# Mutating a minibinder against a sulfurtransferase

The target is a sulfurtransferase from Gammaproteobacteria.

Target sequence: MVKHYRVDEEGFLEDPADWDEAFVLLVAAQDSVDLDPERWELINTTRAFYSQYGFSPSMRPLTKFIGITLGPEKGRSIYLMQLFPPNPARALSKLAGLHKPKNCL

Starting binder sequence: DKRYIPIPEELIEKVRREGRKLLRRMRRRLEEVKAKLEKAAREPDGKSAESREELKRLRKKYEESKREVKRFEKRFRDLMAYLEEEQEEQ

Predicted structure:
């Protein structure tokens, strides 16, 4: 039986450990996000950030980590903005089943 | 809990369509990586360490992408089976 996901009022997963790849489909369908390998790659990289640092990344640390992991051409805010407008860090954290990013950095 | 994502019936078809589309796109990307790997492996070129490092990177990317496609396919299949079973019970 497919797991029911516990989400907050904005649709962010309550516990990142409950995430799986099917959650991405549910959020994308609800939020009308067109998924492709480029977007999928960014979602997985955002989860990798969380696995390494223990928090949901805002734009600055996110673009830096993507640049190191996937290459500098992808670690640019305009690249992320083209794929996840208008707030890539928020969209990526939601799709990746992470907590909503905090803007305290 | 009132906070889980319920899947309304009108979203089931959208989830099916988008999931099938993503799976096709992922498989196409995997075949493109495989083709690049096969081309790099066929080049009779021992002239640079850079060519050998590129081959290693392509192989690693291919294996990672292949695992990713398999994992997504399983999760998508399980999700659709669940959603279709729930639909029939109504």
């Amino acid at each position: 039986m497919v797991k029911h996901y516990r989400v907050d009022e904005e649709g962010f997963l309550e516990d990142p450990a409950d995430w799986d790849e099917a959650f991405v489909l549910l959020v994308a369908a609800q939020d009308s996000v067109d998924l492709d390998p480029e977007r999928w790659e960014l979602i997985n990289t955002t989860r990798a950030f969380y696995s390494q640092y223990g928090f949901s990344p805002s734009m600055r640390p996110l673009t830096k980590f993507i640049g190191i992991t996937l290459g500098p051409e992808k670690g640019r805010s305009i690249y992320l903005m083209q794929l996840f407008p208008p707030n890539p860090a928020r969209a990526l954290s939601k799709l990746a089943g992470l907590h909503k990013p905090k803007n305290c950095l | 809990d009132k906070r889980y994502i319920p899947i309304p019936e009108e979203l089931i078809e959208k989830v099916r369509r988008e999931g099938r589309k993503l799976l096709r796109r992922m498989r196409r990307r995997l075949e493109e990586v495989k083709a690049k790997l096969e081309k790099a492996a066929r080049e009779p070129d021992g002239k640079s360490a850079e060519s050998r490092e590129e081959l290693k990177r392509l192989r690693k990317k291919y294996e990672e992408s292949k695992r990713e496609v398999k994992r997504f396919e399983k999760r998508f299949r399980d999700l659709m089976a669940y959603l279709e079973e729930e639909q029939e019970e109504q």

All structures and outcomes here are computed predictions about the interface, and none has been checked by experiment.

Mutant 1. The starting binder, our first parent sequence, receives histidine in place of Phe76, a second-helix residue that rests against target Leu25. The mutation is predicted to be highly damaging. No reliable bound arrangement emerges, possibly because the smaller, more polar ring is a poor partner for leucine.

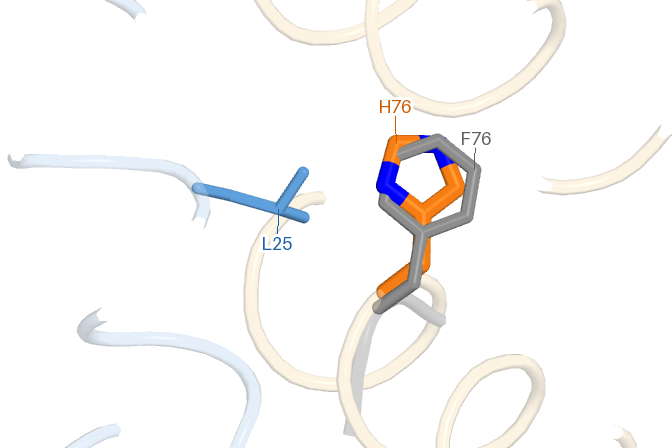
Histidine in place of binder Phe76 near target Leu25, overlaid on the parent's pose, with the old side chain gray, the new one orange and target residues blue. Throughout, dashed lines are the polar contacts of just the one model drawn; the text counts only contacts that most of the models share.

Mutant 2. Asparagine goes in place of Asp78, which lies on the binder's second helix without a lasting target contact. This is predicted to be tolerated, and the parent sequence stays as it is. Asn78 also makes no lasting contact, so the charge here probably matters little. Binder Glu68 loses a hydrogen bond to target Trp40 at no evident cost.

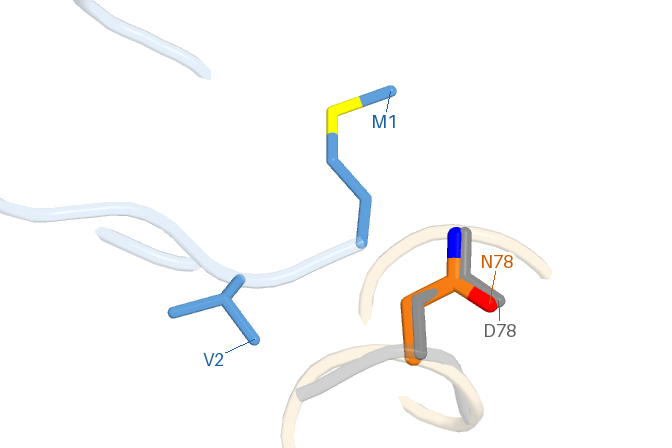
Asparagine in place of binder Asp78, with target Met1 and Val2.

Mutant 3. The binder's first helix takes tyrosine in place of Gly19, which only grazes target Leu25. The prediction is severe damage. The complex cannot be modelled with confidence, which suggests that the bulky ring does not fit among the side chains currently around it.

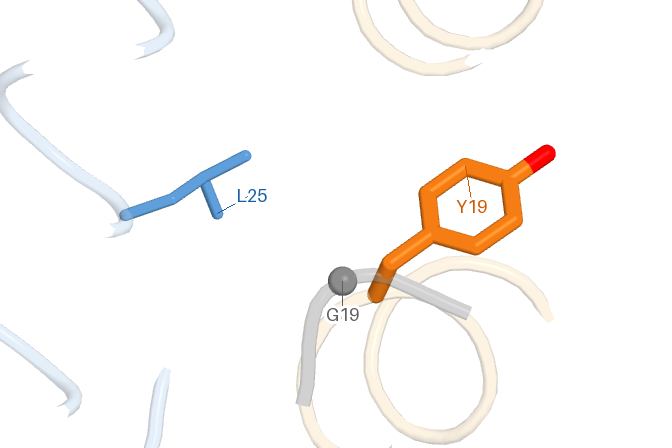
Tyrosine in place of binder Gly19, beside target Leu25.

Mutant 4. This binder has asparagine in place of both Leu11 and Leu22, and methionine in place of Lys61. On the first helix, Leu11 touches target Ala29 and Gln30, and Leu22 touches target Leu35, Asp36 and Trp40; Lys61, on the second, has no steady partner. Together the mutations are predicted to be damaging. Asn11 hydrogen-bonds to the backbone of target Ala29, Asn22 retains only target Trp40, and Met61 stays unengaged. Salt bridges from binder Lys21 and Arg25 to target Asp34 also disappear. Lost hydrophobic packing is a likely cause, though no single mutation can be blamed.

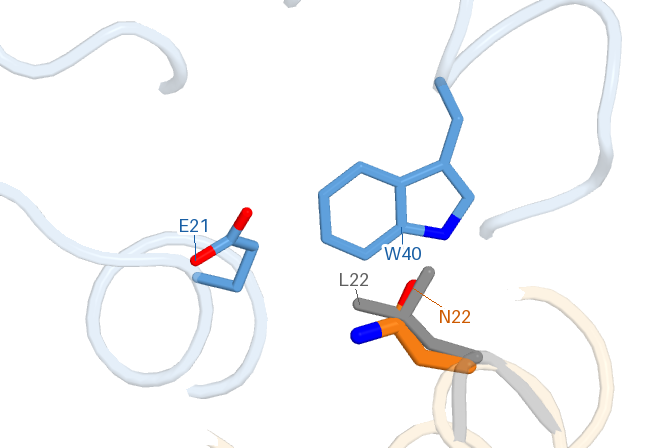
Asparagine in place of binder Leu22, with target Glu21 and Trp40 and the parent overlaid on the new pose.

Mutant 5. Serine stands in place of Asp1, which brushes target Arg6 from the tip of the binder's N-terminal loop. The change is predicted to be advantageous and enters the parent sequence. Ser1 hydrogen-bonds to target Glu9, an acidic residue that plausibly suits a neutral hydroxyl better than another negative charge.

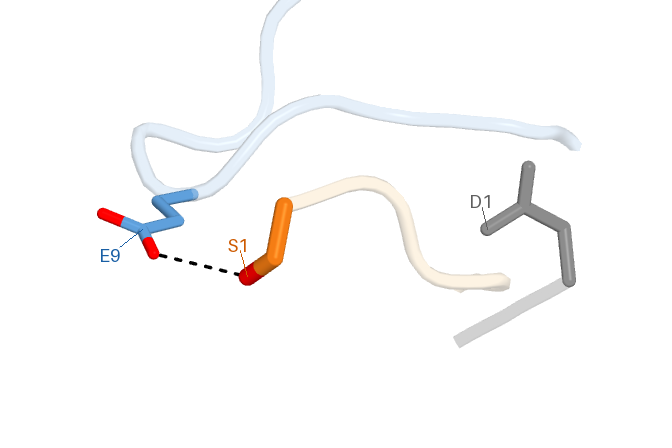
Serine in place of binder Asp1, with target Glu9 and the parent overlaid on the new pose.

Mutant 6. The binder's second helix gets lysine in place of Arg75, which lies against target Asp20 and Glu21 and forms a salt bridge with the latter. Predicted to be advantageous, this mutation is carried forward. Lys75 touches the same pair but moves the bridge to Asp20, while binder Arg3 and Ile5 gain packing against target Val7 and Leu26, respectively. The smaller cationic side chain may let the binder settle more closely.

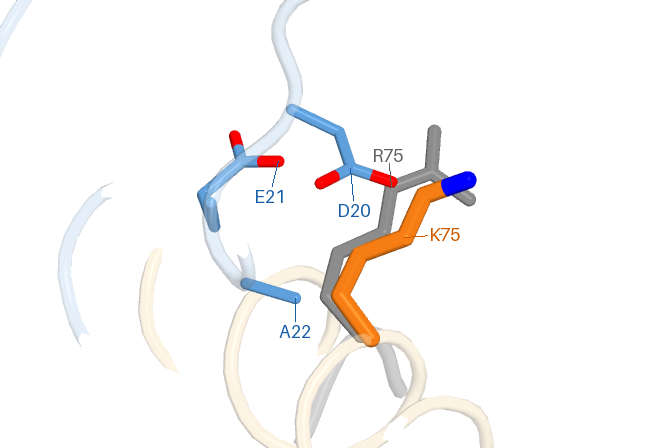
Lysine in place of binder Arg75, with target Asp20, Glu21 and Ala22.

Mutant 7. Valine is put in place of Ile5, a binder loop residue that contacts target Val7, Phe23 and Leu26. The predicted effect is damaging. Val5 merely skims target His4, and binder Arg3 stops packing against target Val7. With one carbon fewer, the side chain probably fails to anchor this arrangement of the loop on the hydrophobic patch.

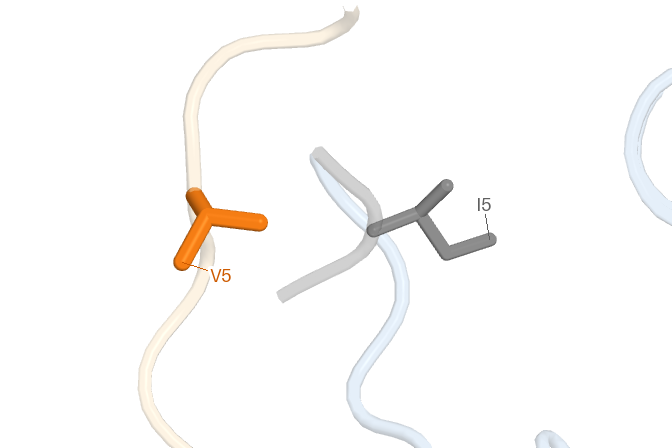
Valine in place of binder Ile5, with the parent overlaid on the new pose and no target residue near enough to draw.

Mutant 8. Here the binder carries valine in place of Leu22, the first-helix residue lying against target Leu35, Asp36 and Trp40. This is predicted to be strongly damaging. No dependable pose is found. Valine is shorter, branches next to the backbone and favors helices less, so both reach and shape may suffer.

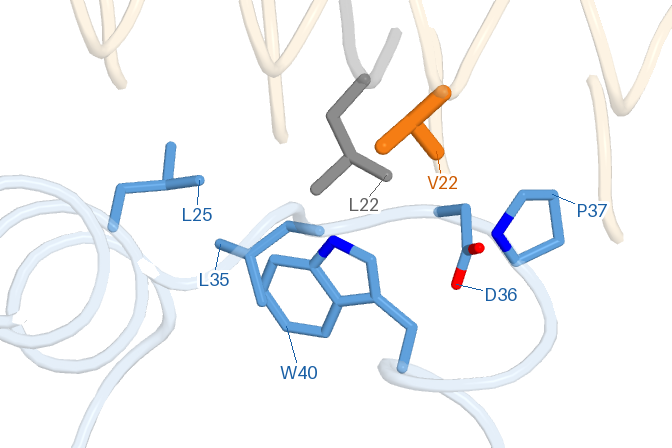
Valine in place of binder Leu22, with target Leu25, Leu35, Asp36, Pro37 and Trp40.

Mutant 9. Phenylalanine comes in place of Val15, which makes light contact from the binder's first helix with target Leu25, Leu26 and Ala29. Heavy damage is predicted. The binder has no convincing placement, perhaps because the ring overfills the gap. A light contact need not mean spare room.

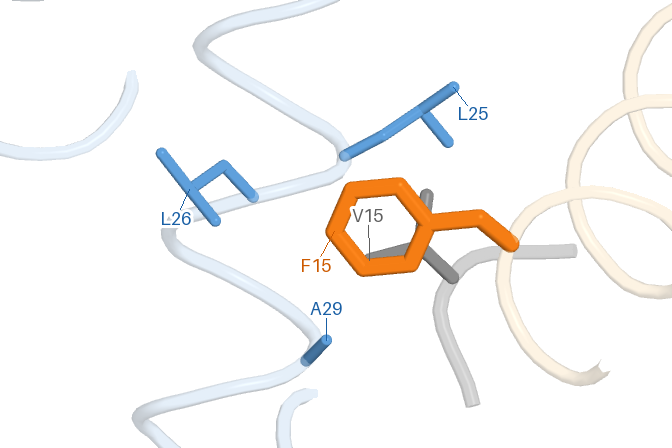
Phenylalanine in place of binder Val15, with target Leu25, Leu26 and Ala29.

Mutant 10. The binder takes tryptophan in place of both Tyr4 and Leu79, and lysine in place of both Leu22 and Arg25. In the loop, Tyr4 touches target Lys3 and hydrogen-bonds to target Arg6; on the second helix, Leu79 meets target Ala22, Leu25 and Leu26. Leu22 covers target Leu35, Asp36 and Trp40, while Arg25 lies along target Asp34 to Pro37, making a salt bridge and a backbone hydrogen bond. The combination is predicted to be very damaging. Without a trustworthy pose the causes cannot be separated, although a charge at position 22 is suspect given that site's sensitivity to valine.

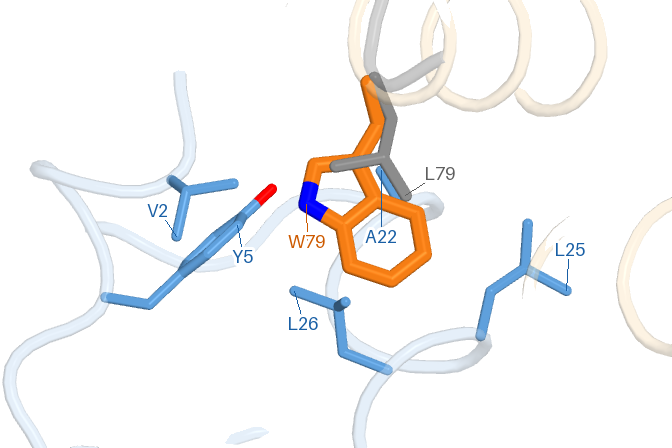
Tryptophan in place of binder Leu79, overlaid on the parent's pose, with target Val2, Tyr5, Ala22, Leu25 and Leu26.

Mutant 11. This binder combines glutamine in place of Ile5, tyrosine in place of Gly19, leucine in place of Phe72 and alanine in place of Lys75. Ile5 contacts target Val7, Phe23 and Leu26, and Gly19 grazes target Leu25. On the second helix, Phe72 meets target Leu25 and Trp40, and Lys75 meets target Asp20 and Glu21. The set is predicted to be advantageous, and all four join the parent sequence. Tyr19 now packs against target Leu25, Leu72 adds target Glu21 to the old contacts, and Ala75 gives up the salt bridge but reaches target Ala22. The loop loosens: Gln5 only brushes target Tyr5 and Val7, and binder Arg3 loses its backbone hydrogen bond to target Val7. Since Tyr19 alone is predicted to be severely damaging, its effect appears to depend on context. The smaller residue at 72 may make room, but that pairing is not tested separately.

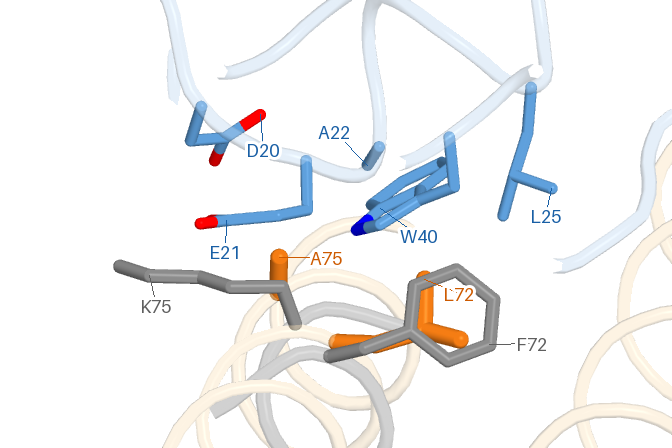
Alanine in place of binder Lys75 and leucine in place of binder Phe72, with target Asp20, Glu21, Ala22, Leu25 and Trp40.

Mutant 12. Valine goes in place of both Tyr19 and Ala81 of the binder, with tryptophan in place of Tyr82. Tyr19 rests on target Leu25; on the second helix, Ala81 has no steady partner and Tyr82 touches target Val2. The result is predicted to be advantageous and becomes the parent sequence. Val19 keeps the contact with target Leu25, Val81 remains unengaged, and Trp82 spreads across target His4, Tyr5 and Ala22. Binder Leu11 and Val15 lose some packing, while Ile7 and Met26 gain some. The broad indole ring is a plausible source of the benefit, though reduced crowding at 19 could contribute.

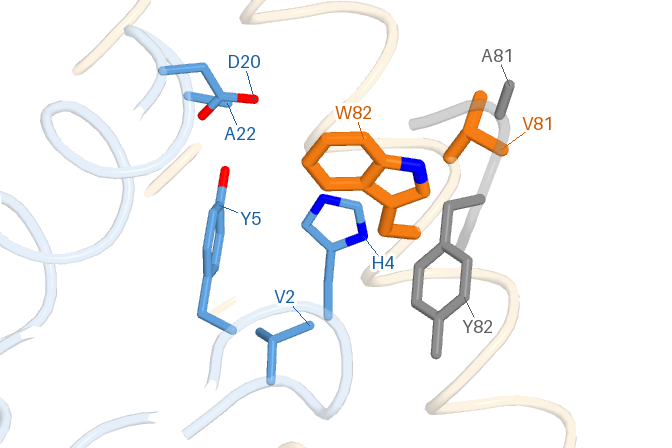
Tryptophan in place of binder Tyr82 and valine in place of binder Ala81, with target Val2, His4, Tyr5, Asp20 and Ala22.

Mutant 13. The binder's mutations are methionine in place of both Leu22 and Glu86, lysine in place of Arg25 and glutamine in place of Glu68. Leu22 and Arg25 together hold target Asp34 to Asp36 and Trp40. On the second helix, Glu68 hydrogen-bonds to target Trp40, and Glu86 touches target Val2 and hydrogen-bonds to the backbone of target Lys3. This mutant is predicted to be damaging. The pose shifts, with Met22 leaving target Asp36 and Trp40 to sit against Ala28 and Leu35. Lys25 keeps the salt bridge to target Asp34 but loses the hydrogen bond to the backbone of target Leu35. Gln68 scarcely reaches target Trp40, and Met86 has no stable contact. The cost probably reflects lost hydrogen bonds and poorer coverage of that tryptophan.

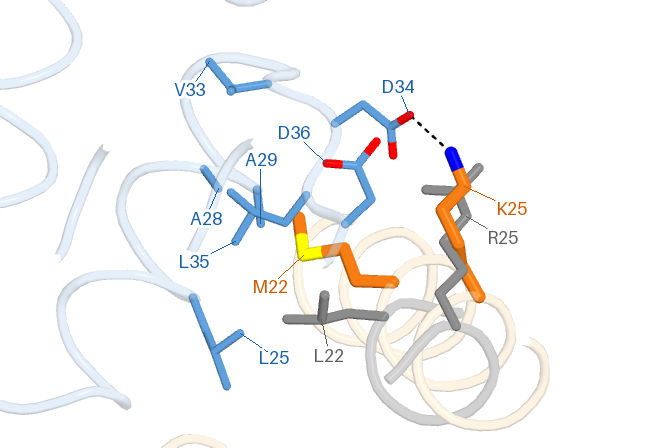
Methionine in place of binder Leu22 and lysine in place of binder Arg25, with target residues including Ala28, Asp34, Leu35 and Asp36.

Mutant 14. The binder's loop has leucine in place of Ile7, which now touches target Val2. The swap is predicted to be tolerated, with no clear gain, and is not kept. Leu7 makes the same contact, suggesting that either hydrophobic shape serves.

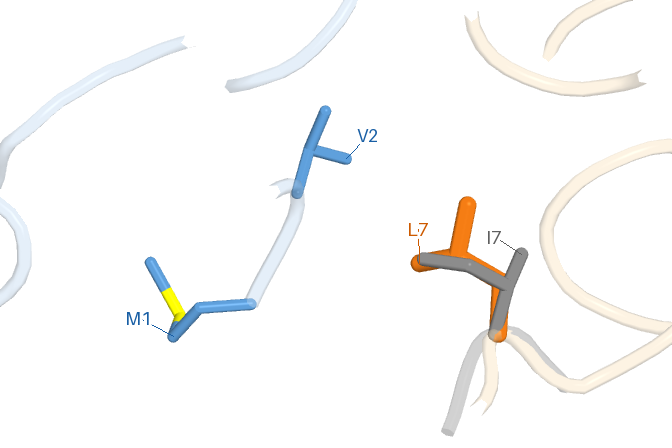
Leucine in place of binder Ile7, with target Met1 and Val2.

Mutant 15. The binder receives arginine in place of Lys2, asparagine in place of Arg71, methionine in place of Phe76 and phenylalanine in place of Trp82. Lys2, in the loop, forms a salt bridge with target Glu14, as does second-helix Arg71 with target Glu21. Phe76 now only grazes target Leu25, and Trp82 covers target His4, Tyr5 and Ala22. Collectively they are predicted to be highly damaging. Both bridges vanish: Arg2 sits near the like charge of target Arg6, and Asn71 hardly reaches target Glu21. Met76 still grazes target Leu25, while Phe82 packs only against target Lys3. Poorer charge pairing and a smaller ring may share the blame.

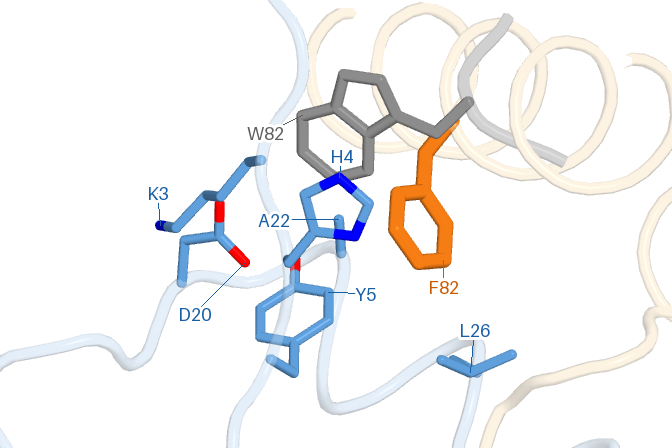
Phenylalanine in place of binder Trp82, with target Lys3, His4, Tyr5, Asp20, Ala22 and Leu26.

Mutant 16. Valine appears in place of Lys14 on the binder's first helix. The lysine lies against target Ala29 and hydrogen-bonds both to its backbone and to target Ser32. A strongly damaging effect is predicted. Val14 keeps the packing but can make neither bond, and the distant binder residue Glu86 loses its hold on target Lys3. Lysine's long reach and polar tip probably help position the whole binder.

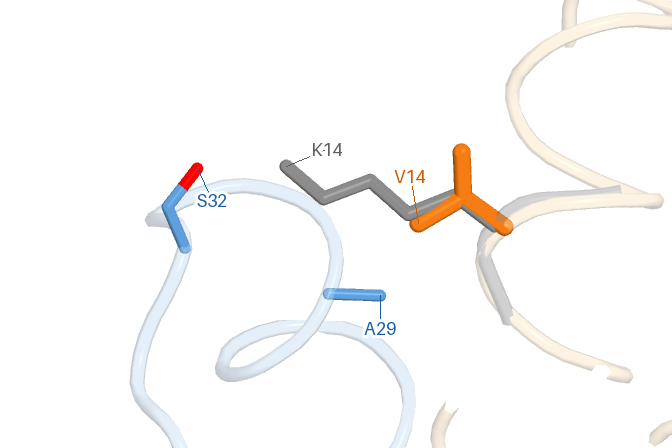
Valine in place of binder Lys14, with target Ala29 and Ser32.

Mutant 17. Aspartate is set in place of binder Trp82, whose ring contacts target His4, Tyr5 and Ala22. The mutation is predicted to be severely damaging. Asp82 finds no lasting partner, and binder Leu79 loses contact with target Leu25. This single change supports the inference that the site needs a large packing surface, which a short carboxylate cannot supply.

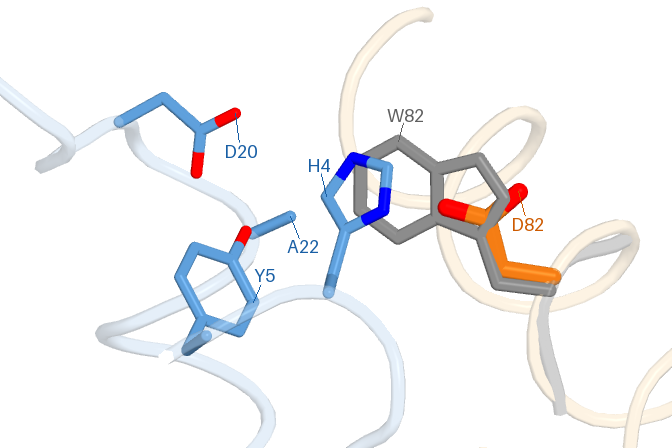
Aspartate in place of binder Trp82, with target His4, Tyr5, Asp20 and Ala22.

The best design overall is mutant 12, whose confidently modelled interface is predicted to be far better than the starting one. It carries forward Ser1, Gln5, Val19, Leu72, Ala75, Val81 and Trp82.

Final binder sequence: SKRYQPIPEELIEKVRREVRKLLRRMRRRLEEVKAKLEKAAREPDGKSAESREELKRLRKKYEESKREVKRLEKAFRDLMVWLEEEQEEQ

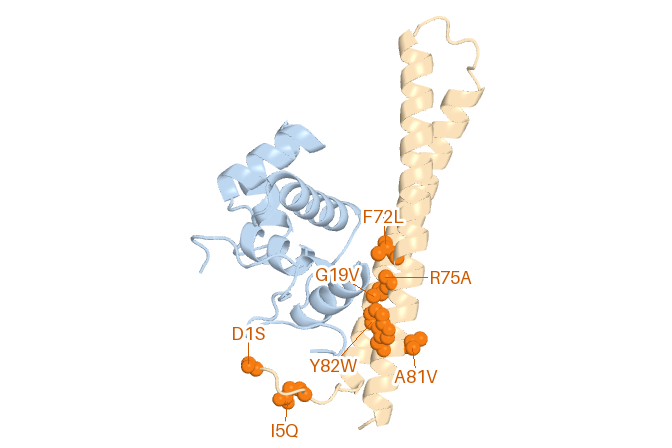
The whole final complex, with the target pale blue, the binder pale orange and side chains that differ from the start as orange spheres.

The predictions favor a binder whose two helices cover the target's Leu25, Leu26 and Trp40 with fitted hydrophobic side chains, bordered by polar contacts. Single mutations give the clearest support to binder Leu22 against target Leu35 and Trp40, binder Lys14 hydrogen-bonding to target Ala29 and Ser32, and a large aromatic at binder position 82 against target His4, Tyr5 and Ala22. Binder Val19, Leu72, Ala75 and Leu79 complete the packing, though they are tested only in combinations.

Around this patch, the favored models pair binder Lys21 and Arg25 with target Asp34, binder Arg71 with target Glu21, and binder Lys2 with target Glu14. They also keep hydrogen bonds from binder Glu68 and Glu86 to target Trp40 and Lys3, respectively. Binder positions 7 and 78 accept conservative changes. The predictions disfavor shortening binder Leu22, removing the polar tip at 14, placing histidine at 76 or aspartate at 82, and adding a large ring at 15 or 19 while the neighboring residues stay unchanged.